User: The target is FMN reductase (NADH) RutF from Alphaproteobacteria.

Target sequence: MSAQSETMIEETPAQLLAHVSKEAFRGGMARLAGAVNIVTTDGASGRAGFTASAVCSVTDSPPTLLVCINRASSAAPAFLENDVLCVNTVGPDHQDLAMLFGGKTPMASRFEQADWAAGKTGAPVLDGAVVSFDCTVSQRTVVGTHEVIFAEVVGVVENDQASASAYWGRKFHELKN

Starting binder: MKKPFKPTPAFDEAFSYVFKEADSKKEKEEYLRRLIAEAEDEDDRAALEYLLEFVVEDYIFFI

Co-folded model of the target and the binder:
């Protein structure tokens, strides 16, 4: 059995390479600094929200962003059916609120600790956010455990006085102006 | 009866250590478990347990 022709010179095509472990991926993503957002919706399936950093601009023609949501999240049923959302970017003044929306707190309780107003779309807009993007959903795409939701921006509200937060290295960092 | 999360001064203090100072999951867990064991107020204990779940489950906002 010694005549192993298993020469280790064989090249693996890139498409066949193994994925990294979940732990390696999460560790790497923790070094990709992100804003802290509370993403909210309202509509036929009711009011919901969750904390996310997986928000990205896509294009400005038309103004479009994307948001990623875990389909197992308690917020997911509402986001998969309602056609509107608001991305509320937050800073240190809302760290408790971000934790509230980021865990397993019952959905109804999440909205009680801040002031919300209906945007043009009806999505809840956080009073005092660093910036809020009021959006209508344009398409959704399933990727593994998640849904990528593309949304067109129909309103922007900025707060010049607010400091922002960055999530990096599994820590919250203040971004002062 | 489950208590909904409500931030307390003890939670805010623990949040600062966990998310601004500590570097490892082990340090965060040991710190929080000690505070939970020492907590005299039930609202503090519940808030600290909520924070511990974030550490144990490795809740990450980008996934």
């Amino acid at each position: 059995m010694s005549a192993q022709s298993e020469t280790m010179i064989e090249e693996t095509p890139a498409q066949l390479l193994a994925h990294v472990s979940k732990e390696a991926f999460r560790g790497g993503m923790a070094r990709l600094a992100g804003a802290v957002n509370i993403v909210t919706t309202d509509g036929a399936s009711g009011r919901a929200g969750f904390t996310a950093s997986a928000v990205c601009s896509v294009t400005d023609s038309p103004p479009t962003l994307l948001v990623c949501i875990n389909r197992a999240s308690s917020a997911a049923p509402a986001f998969l059916e309602n056609d509107v959302l608001c991305v509320n970017t937050v800073g240190p003044d809302h760290q408790d609120l971000a934790m509230l929306f980021g865990g397993k707190t019952p959905m109804a309780s999440r909205f009680e600790q801040a002031d919300w107003a209906a945007g043009k779309t009806g999505a809840p807009v956080l009073d005092g956010a660093v910036v809020s993007f009021d959006c209508t959903v344009s398409q959704r795409t399933v990727v593994g455990t998640h849904e990528v939701i593309f949304a067109e921006v129909v309103g922007v509200v900025e707060n010049d006085q607010a400091s922002a937060s960055a999530y990096w290295g599994r820590k919250f960092h203040e971004l002062k102006n | 009866m489950k208590k909904p999360f409500k931030p307390t001064p003890a939670f805010d203090e623990a949040f600062s250590y966990v998310f601004k100072e500590a570097d490892s999951k082990k340090e965060k867990e040991e710190y929080l478990r000690r505070l939970i064991a020492e907590a005299e107020d039930e609202d503090d204990r519940a808030a600290l347990e909520y924070l511990l779940e974030f550490v144990v489950e490795d809740y990450i906002f980008f996934i």

All structures and outcomes here are computed predictions, with nothing measured in a lab.

The first trial puts P7K, D12I, D23E and E57G into the binder. Pro7 rests on target Asp96, Asp12 sits near that same acid, Asp23 pairs with target Lys171, and Glu57 grazes target Arg26. Would you expect a looser hold?

Advisor: Yes, the predicted hold is far looser. Lys7 forms a salt bridge with target Asp96 and Glu23 keeps the one with Lys171, but Ile12 and Gly57 make no lasting contact. Binder Glu53 loses its bridge to target Lys104. Glycine may unsettle helix 3, though no single mutation can be blamed.

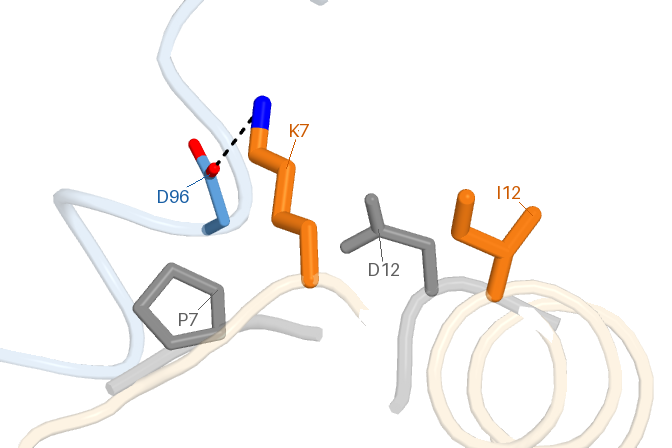
P7K and D12I beside target Asp96, with old side chains gray, new ones orange and target residues blue. In every panel, a dashed line is a polar contact in that particular model; the text goes by what most predictions agree on, which may be fewer bonds.

User: K3R changes a loop lysine with no stable target contact. Would the modelled complex be more or less stable?

Advisor: About equally stable, so the starting design remains the current lead. Arg3 also finds no partner, probably explaining the indifference, although binder Glu53 now leans on target Lys104.

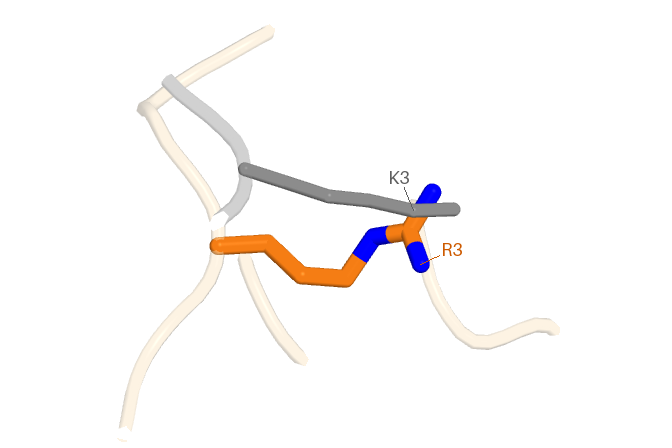
K3R, with no target residue near enough to draw.

User: L51D replaces a helix 3 leucine that brushes target Met99. Would dropping it mean missing a better predicted binder?

Advisor: No, predicted binding declines sharply. Asp51 still brushes Met99, but binder Phe11 loses contact with that methionine, and Phe54 with target Gly103. A charge here probably disturbs the binder's hydrophobic packing.

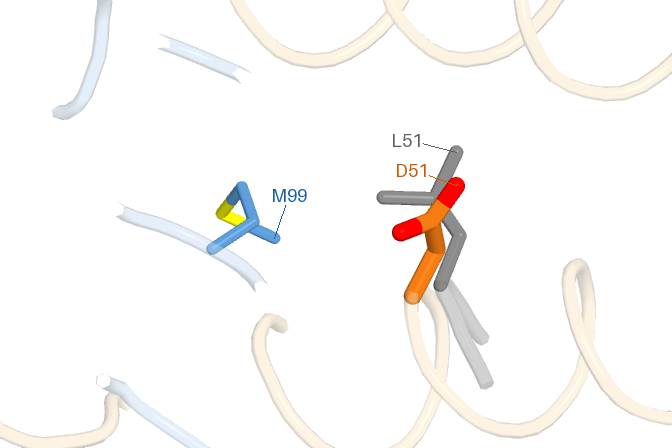
L51D beside target Met99.

User: Next come E21G, F54Y, D58N and F61N. Glu21 grazes target Lys171, and Phe54 covers target Met99, Gly102 and Gly103. In the binder's tail, Asp58 bonds with target Arg26 and Arg170, while Phe61 lies against target Thr51, Tyr167 and Phe172 and hydrogen-bonds to Ser53. Is this set predicted to be neutral?

Advisor: No, it is strongly detrimental in the prediction. The binder cannot be placed reliably, so contacts cannot tell us why.

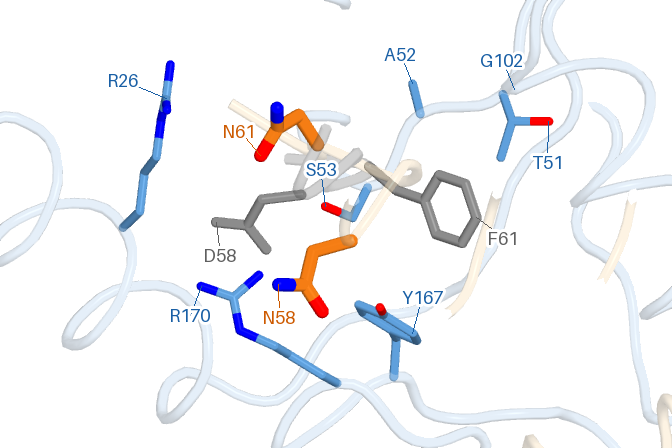
F61N and D58N with target Arg26, Ser53, Tyr167 and Arg170.

User: F62Y alters a tail residue that touches target Arg26, Met29, Ala30 and Tyr167, with a backbone hydrogen bond to Ser53. Is predicted binding up, down or flat?

Advisor: Flat, so it is not kept. Tyr62 loses target Arg26 and Ser53 but retains Met29, Ala30 and Tyr167. The conserved ring apparently supplies enough packing.

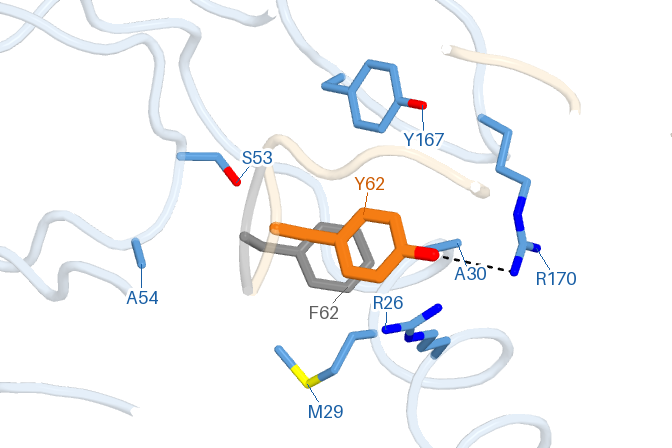
F62Y with target Arg26, Met29, Ala30 and Tyr167.

User: Now P7R, F19M, D23K and F61P. Pro7 touches target Asp96, and Asp23 pairs with target Lys171. Phe19 in helix 1 covers target Met99 and Phe172, and Phe61 pairs backbones with target Ser53. Does predicted binding improve on the current lead?

Advisor: No, it falls steeply. Arg7 bridges to target Asp96, but Met19 loses target Met99, Lys23 has no partner, and Pro61 only skims target Thr51 and Ala52. Proline's lack of a backbone NH and the reversed charge at position 23 may both contribute.

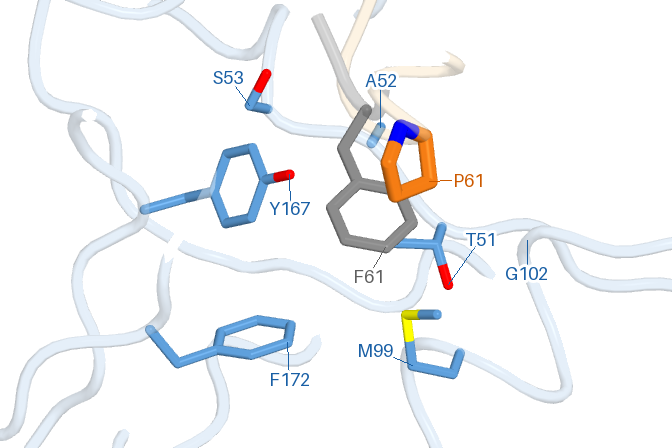
F61P with target Thr51, Ala52, Ser53, Tyr167 and Phe172.

User: D12R replaces the helix 1 aspartate near target Asp96. Would you expect it to loosen the hold?

Advisor: No, the predicted hold tightens, and this becomes the current lead. Arg12 forms a salt bridge with target Asp96, likely turning repulsion into attraction. Binder Glu53 also settles against target Lys104, but that brings no gain with K3R or F62Y.

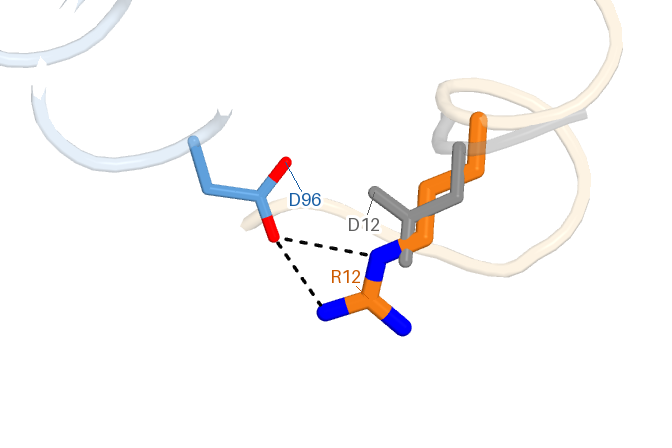
D12R beside target Asp96.

User: Consider F11Q, A22H, K28V and E53Q. Phe11 rests on target Met99, Ala22 grazes target Lys171, Lys28 in helix 2 hydrogen-bonds to target Arg170's backbone, and Glu53 pairs with target Lys104. Is the modelled complex more or less stable?

Advisor: Much less stable. Gln11, His22 and Val28 make no lasting contact, and Gln53 only skims target Lys104. The binder shifts, and its Phe19 loses a backbone hydrogen bond with target Phe172. Removing hydrophobic and polar anchors together probably lets it slide.

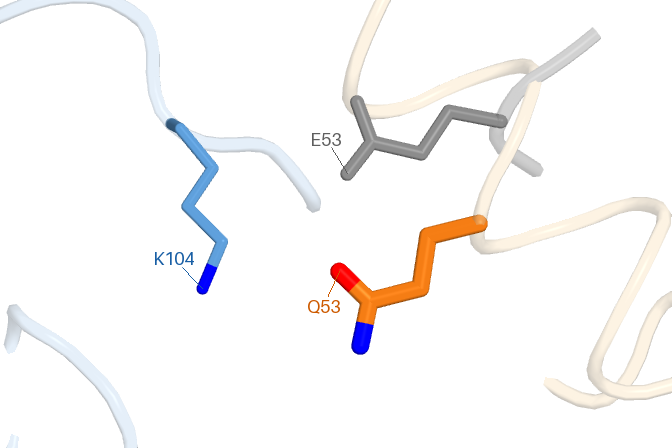
E53Q beside target Lys104.

User: Next are D23K, E57F, I60N and F61N. Asp23 pairs with target Lys171, Glu57 grazes target Arg26, Ile60 grazes target Gly102, and Phe61 now lies on target Met99, Tyr167 and Phe172. Would skipping this set mean missing a better predicted binder?

Advisor: No, predicted binding is far worse, and no reliable pose emerges. A lost salt bridge and a more polar tail are plausible causes, but there are no contacts to check.

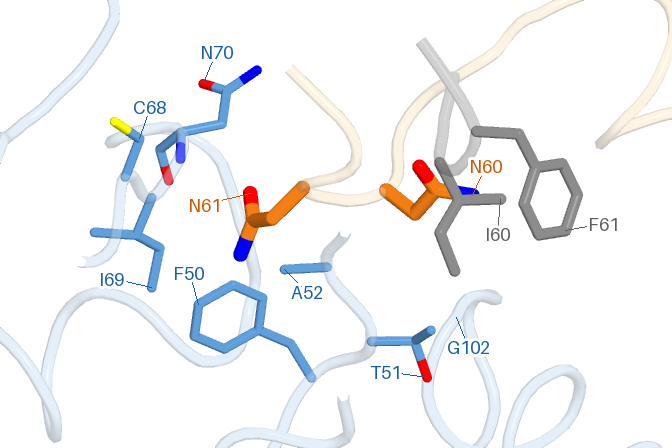
F61N and I60N laid onto the earlier design's pose, with target Thr51, Ala52, Asn70 and Gly102.

User: K2E reverses the charge of a loop residue with no regular target partner. Is it neutral for predicted binding?

Advisor: Yes, neutral, and the current lead stands. Glu2 touches target Lys104 and binder Phe19 reaches target Tyr167, but these contacts apparently add little.

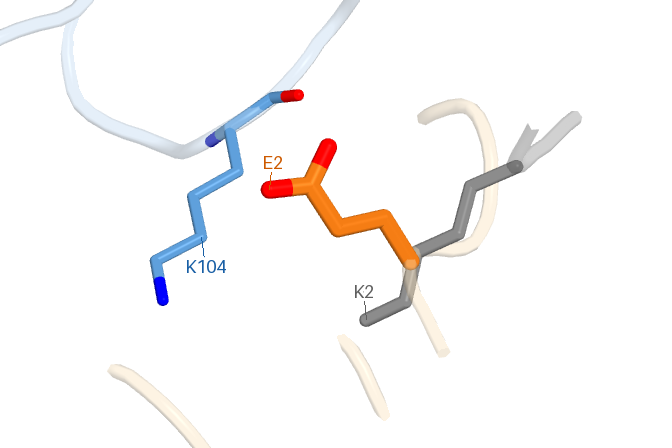
K2E beside target Lys104, with the old binder laid onto the new pose.

User: Y50E replaces a helix 3 tyrosine that lies against target Met99 and Gly103. It also hydrogen-bonds to the target's Thr105 and the backbone of its Met99, Leu100 and Gly103. Is predicted binding up, down or flat?

Advisor: Down, by a lot. Glu50 manages only a hydrogen bond to target Lys104's backbone, and binder Phe54 loses target Gly103. The site seems to need tyrosine's combination of a flat ring and a hydroxyl that can donate a hydrogen bond.

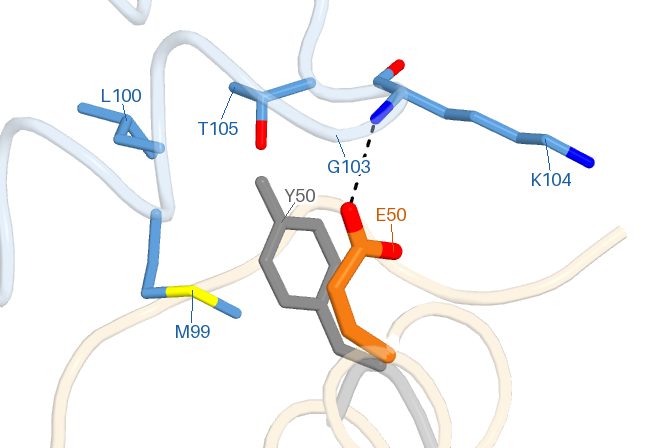
Y50E with target Met99, Leu100, Gly103, Lys104 and Thr105.

User: P4D changes a loop proline that makes no lasting target contact. Does predicted binding improve on the current lead?

Advisor: No, it is on a par, and the mutation is left out. Asp4 merely brushes target Pro106 and Ser109, probably too lightly to matter.

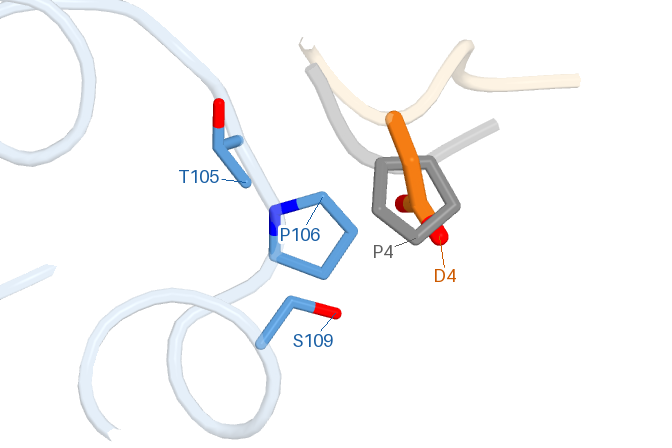
P4D with target Thr105, Pro106 and Ser109.

User: Now K2E, K3R, Y59I and I60M. Lys2 and Lys3 lack stable partners, while Tyr59 and Ile60 in the tail graze target Gly102. Would you expect a looser hold?

Advisor: No, the predicted hold tightens, and all four join D12R in the current lead. Glu2 touches target Pro106, and Arg3 pairs backbones with target Lys104. Ile59 stays marginal, while Met60 lies against target Arg26, Ala30 and Arg170. K2E and K3R are each neutral alone, so flexible methionine's reach may matter, but its effect is not isolated.

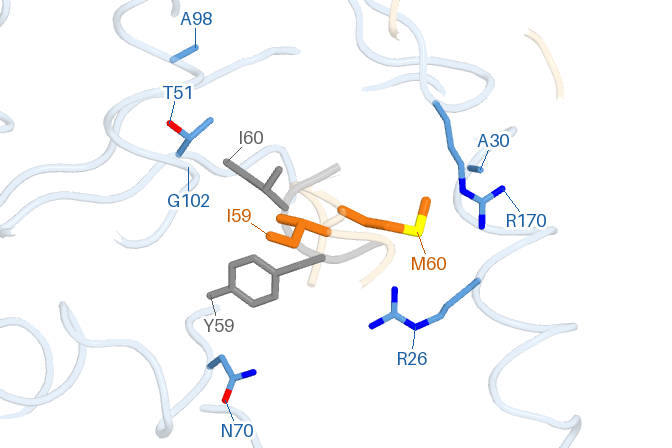
I60M and Y59I with target Arg26, Ala30, Gly102 and Arg170.

User: Consider R12N, F19M, K28D and F61I. Arg12 pairs with target Asp96, Phe19 covers target Met99 and Phe172, and Lys28 grazes target Arg170. Phe61 contacts target Thr51, Ala52, Ser53, Tyr167 and Phe172. Is the modelled complex more or less stable?

Advisor: Far less stable. Asn12 loses the salt bridge, Met19 loses target Met99, and Asp28 takes target Lys171 from binder Asp23. Ile61 moves to target Arg26, Met29, Ala30 and Arg170. Poorer anchoring of helix 1 may explain part of the decline.

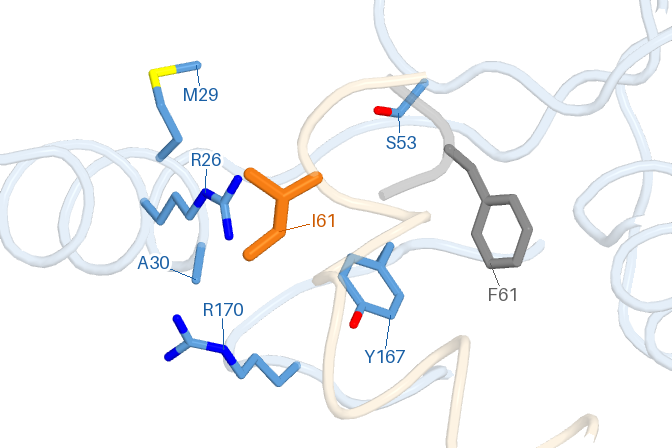
F61I with target Arg26, Met29, Ala30 and Arg170, the old binder laid onto the new pose.

User: Next come D23N, E53Y, D58R and F61I. Asp23 pairs with target Lys171, Glu53 with target Lys104, and Asp58 with target Arg26 and Arg170. Phe61 sits as before. Would dropping this set mean missing a better predicted binder?

Advisor: No, predicted binding drops sharply. Asn23 hydrogen-bonds to target Lys171, Tyr53 leans on target Lys104, Arg58 bonds to target Gly102's backbone, and Ile61 keeps only target Tyr167. These contacts probably cannot replace salt bridges to such a positively charged surface.

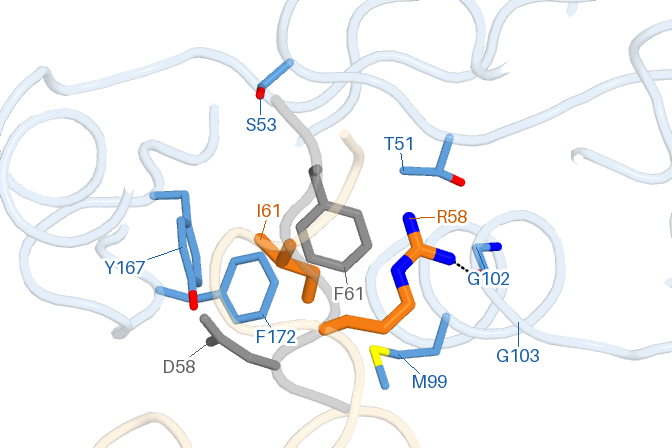
F61I and D58R with target Ser53, Gly102, Tyr167 and Phe172.

User: F61A removes the ring lying on target Thr51, Ala52, Tyr167 and Phe172, from a residue that pairs backbones with target Ser53. Is that neutral for predicted binding?

Advisor: No, it is predicted to be beneficial, and this becomes the current lead. Ala61 touches target Arg26 within a rearranged tail. Binder Met60 lies on target Tyr167 and Phe172, while Ile63 pairs backbones with target Ser53 and Ala54. A small side chain may permit this arrangement. Asparagine, proline and isoleucine appear here only alongside other mutations, so their poor outcomes do not show that the ring is needed.

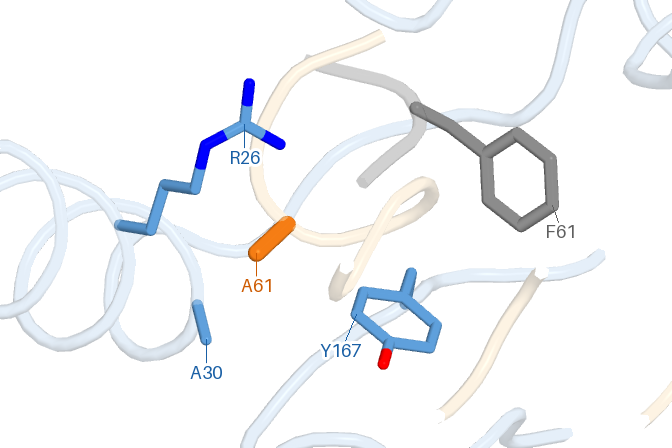
F61A with target Arg26, Ala30 and Tyr167, the old binder laid onto the new pose.

User: Which design is best overall, and what does this target want from a binder?

Advisor: The best carries K2E, K3R, D12R, Y59I, I60M and F61A, and its predicted binding is far better than the starting design's.

Final sequence: MERPFKPTPAFREAFSYVFKEADSKKEKEEYLRRLIAEAEDEDDRAALEYLLEFVVEDIMAFI

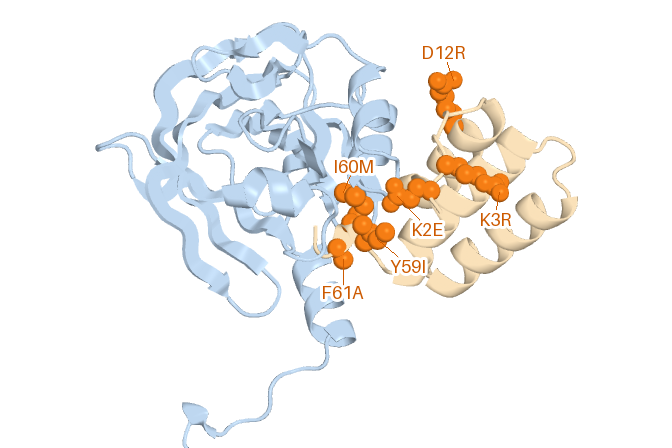
The whole final complex, with the target pale blue, the binder pale orange and side chains that differ from the start as orange spheres.

The predictions favor an aromatic cluster around target Met99, supplied by binder Phe11, Phe15, Phe19, Tyr50 and Phe54, with Tyr50 also hydrogen-bonding to the target's backbone. Around it, they favor complementary charges: arginine at binder position 12 facing target Asp96, and acids at 23, 53 and 58 facing target Lys171, Lys104 and Arg170. The evidence for those acids comes only from combined mutations.

In the binder's tail, they favor a small alanine at 61 among larger nonpolar residues at 60, 62 and 63. Positions 2 to 4 tolerate the substitutions tried. The predictions argue against acids at binder positions 12, 50 and 51, and against stripping away several anchoring contacts at once.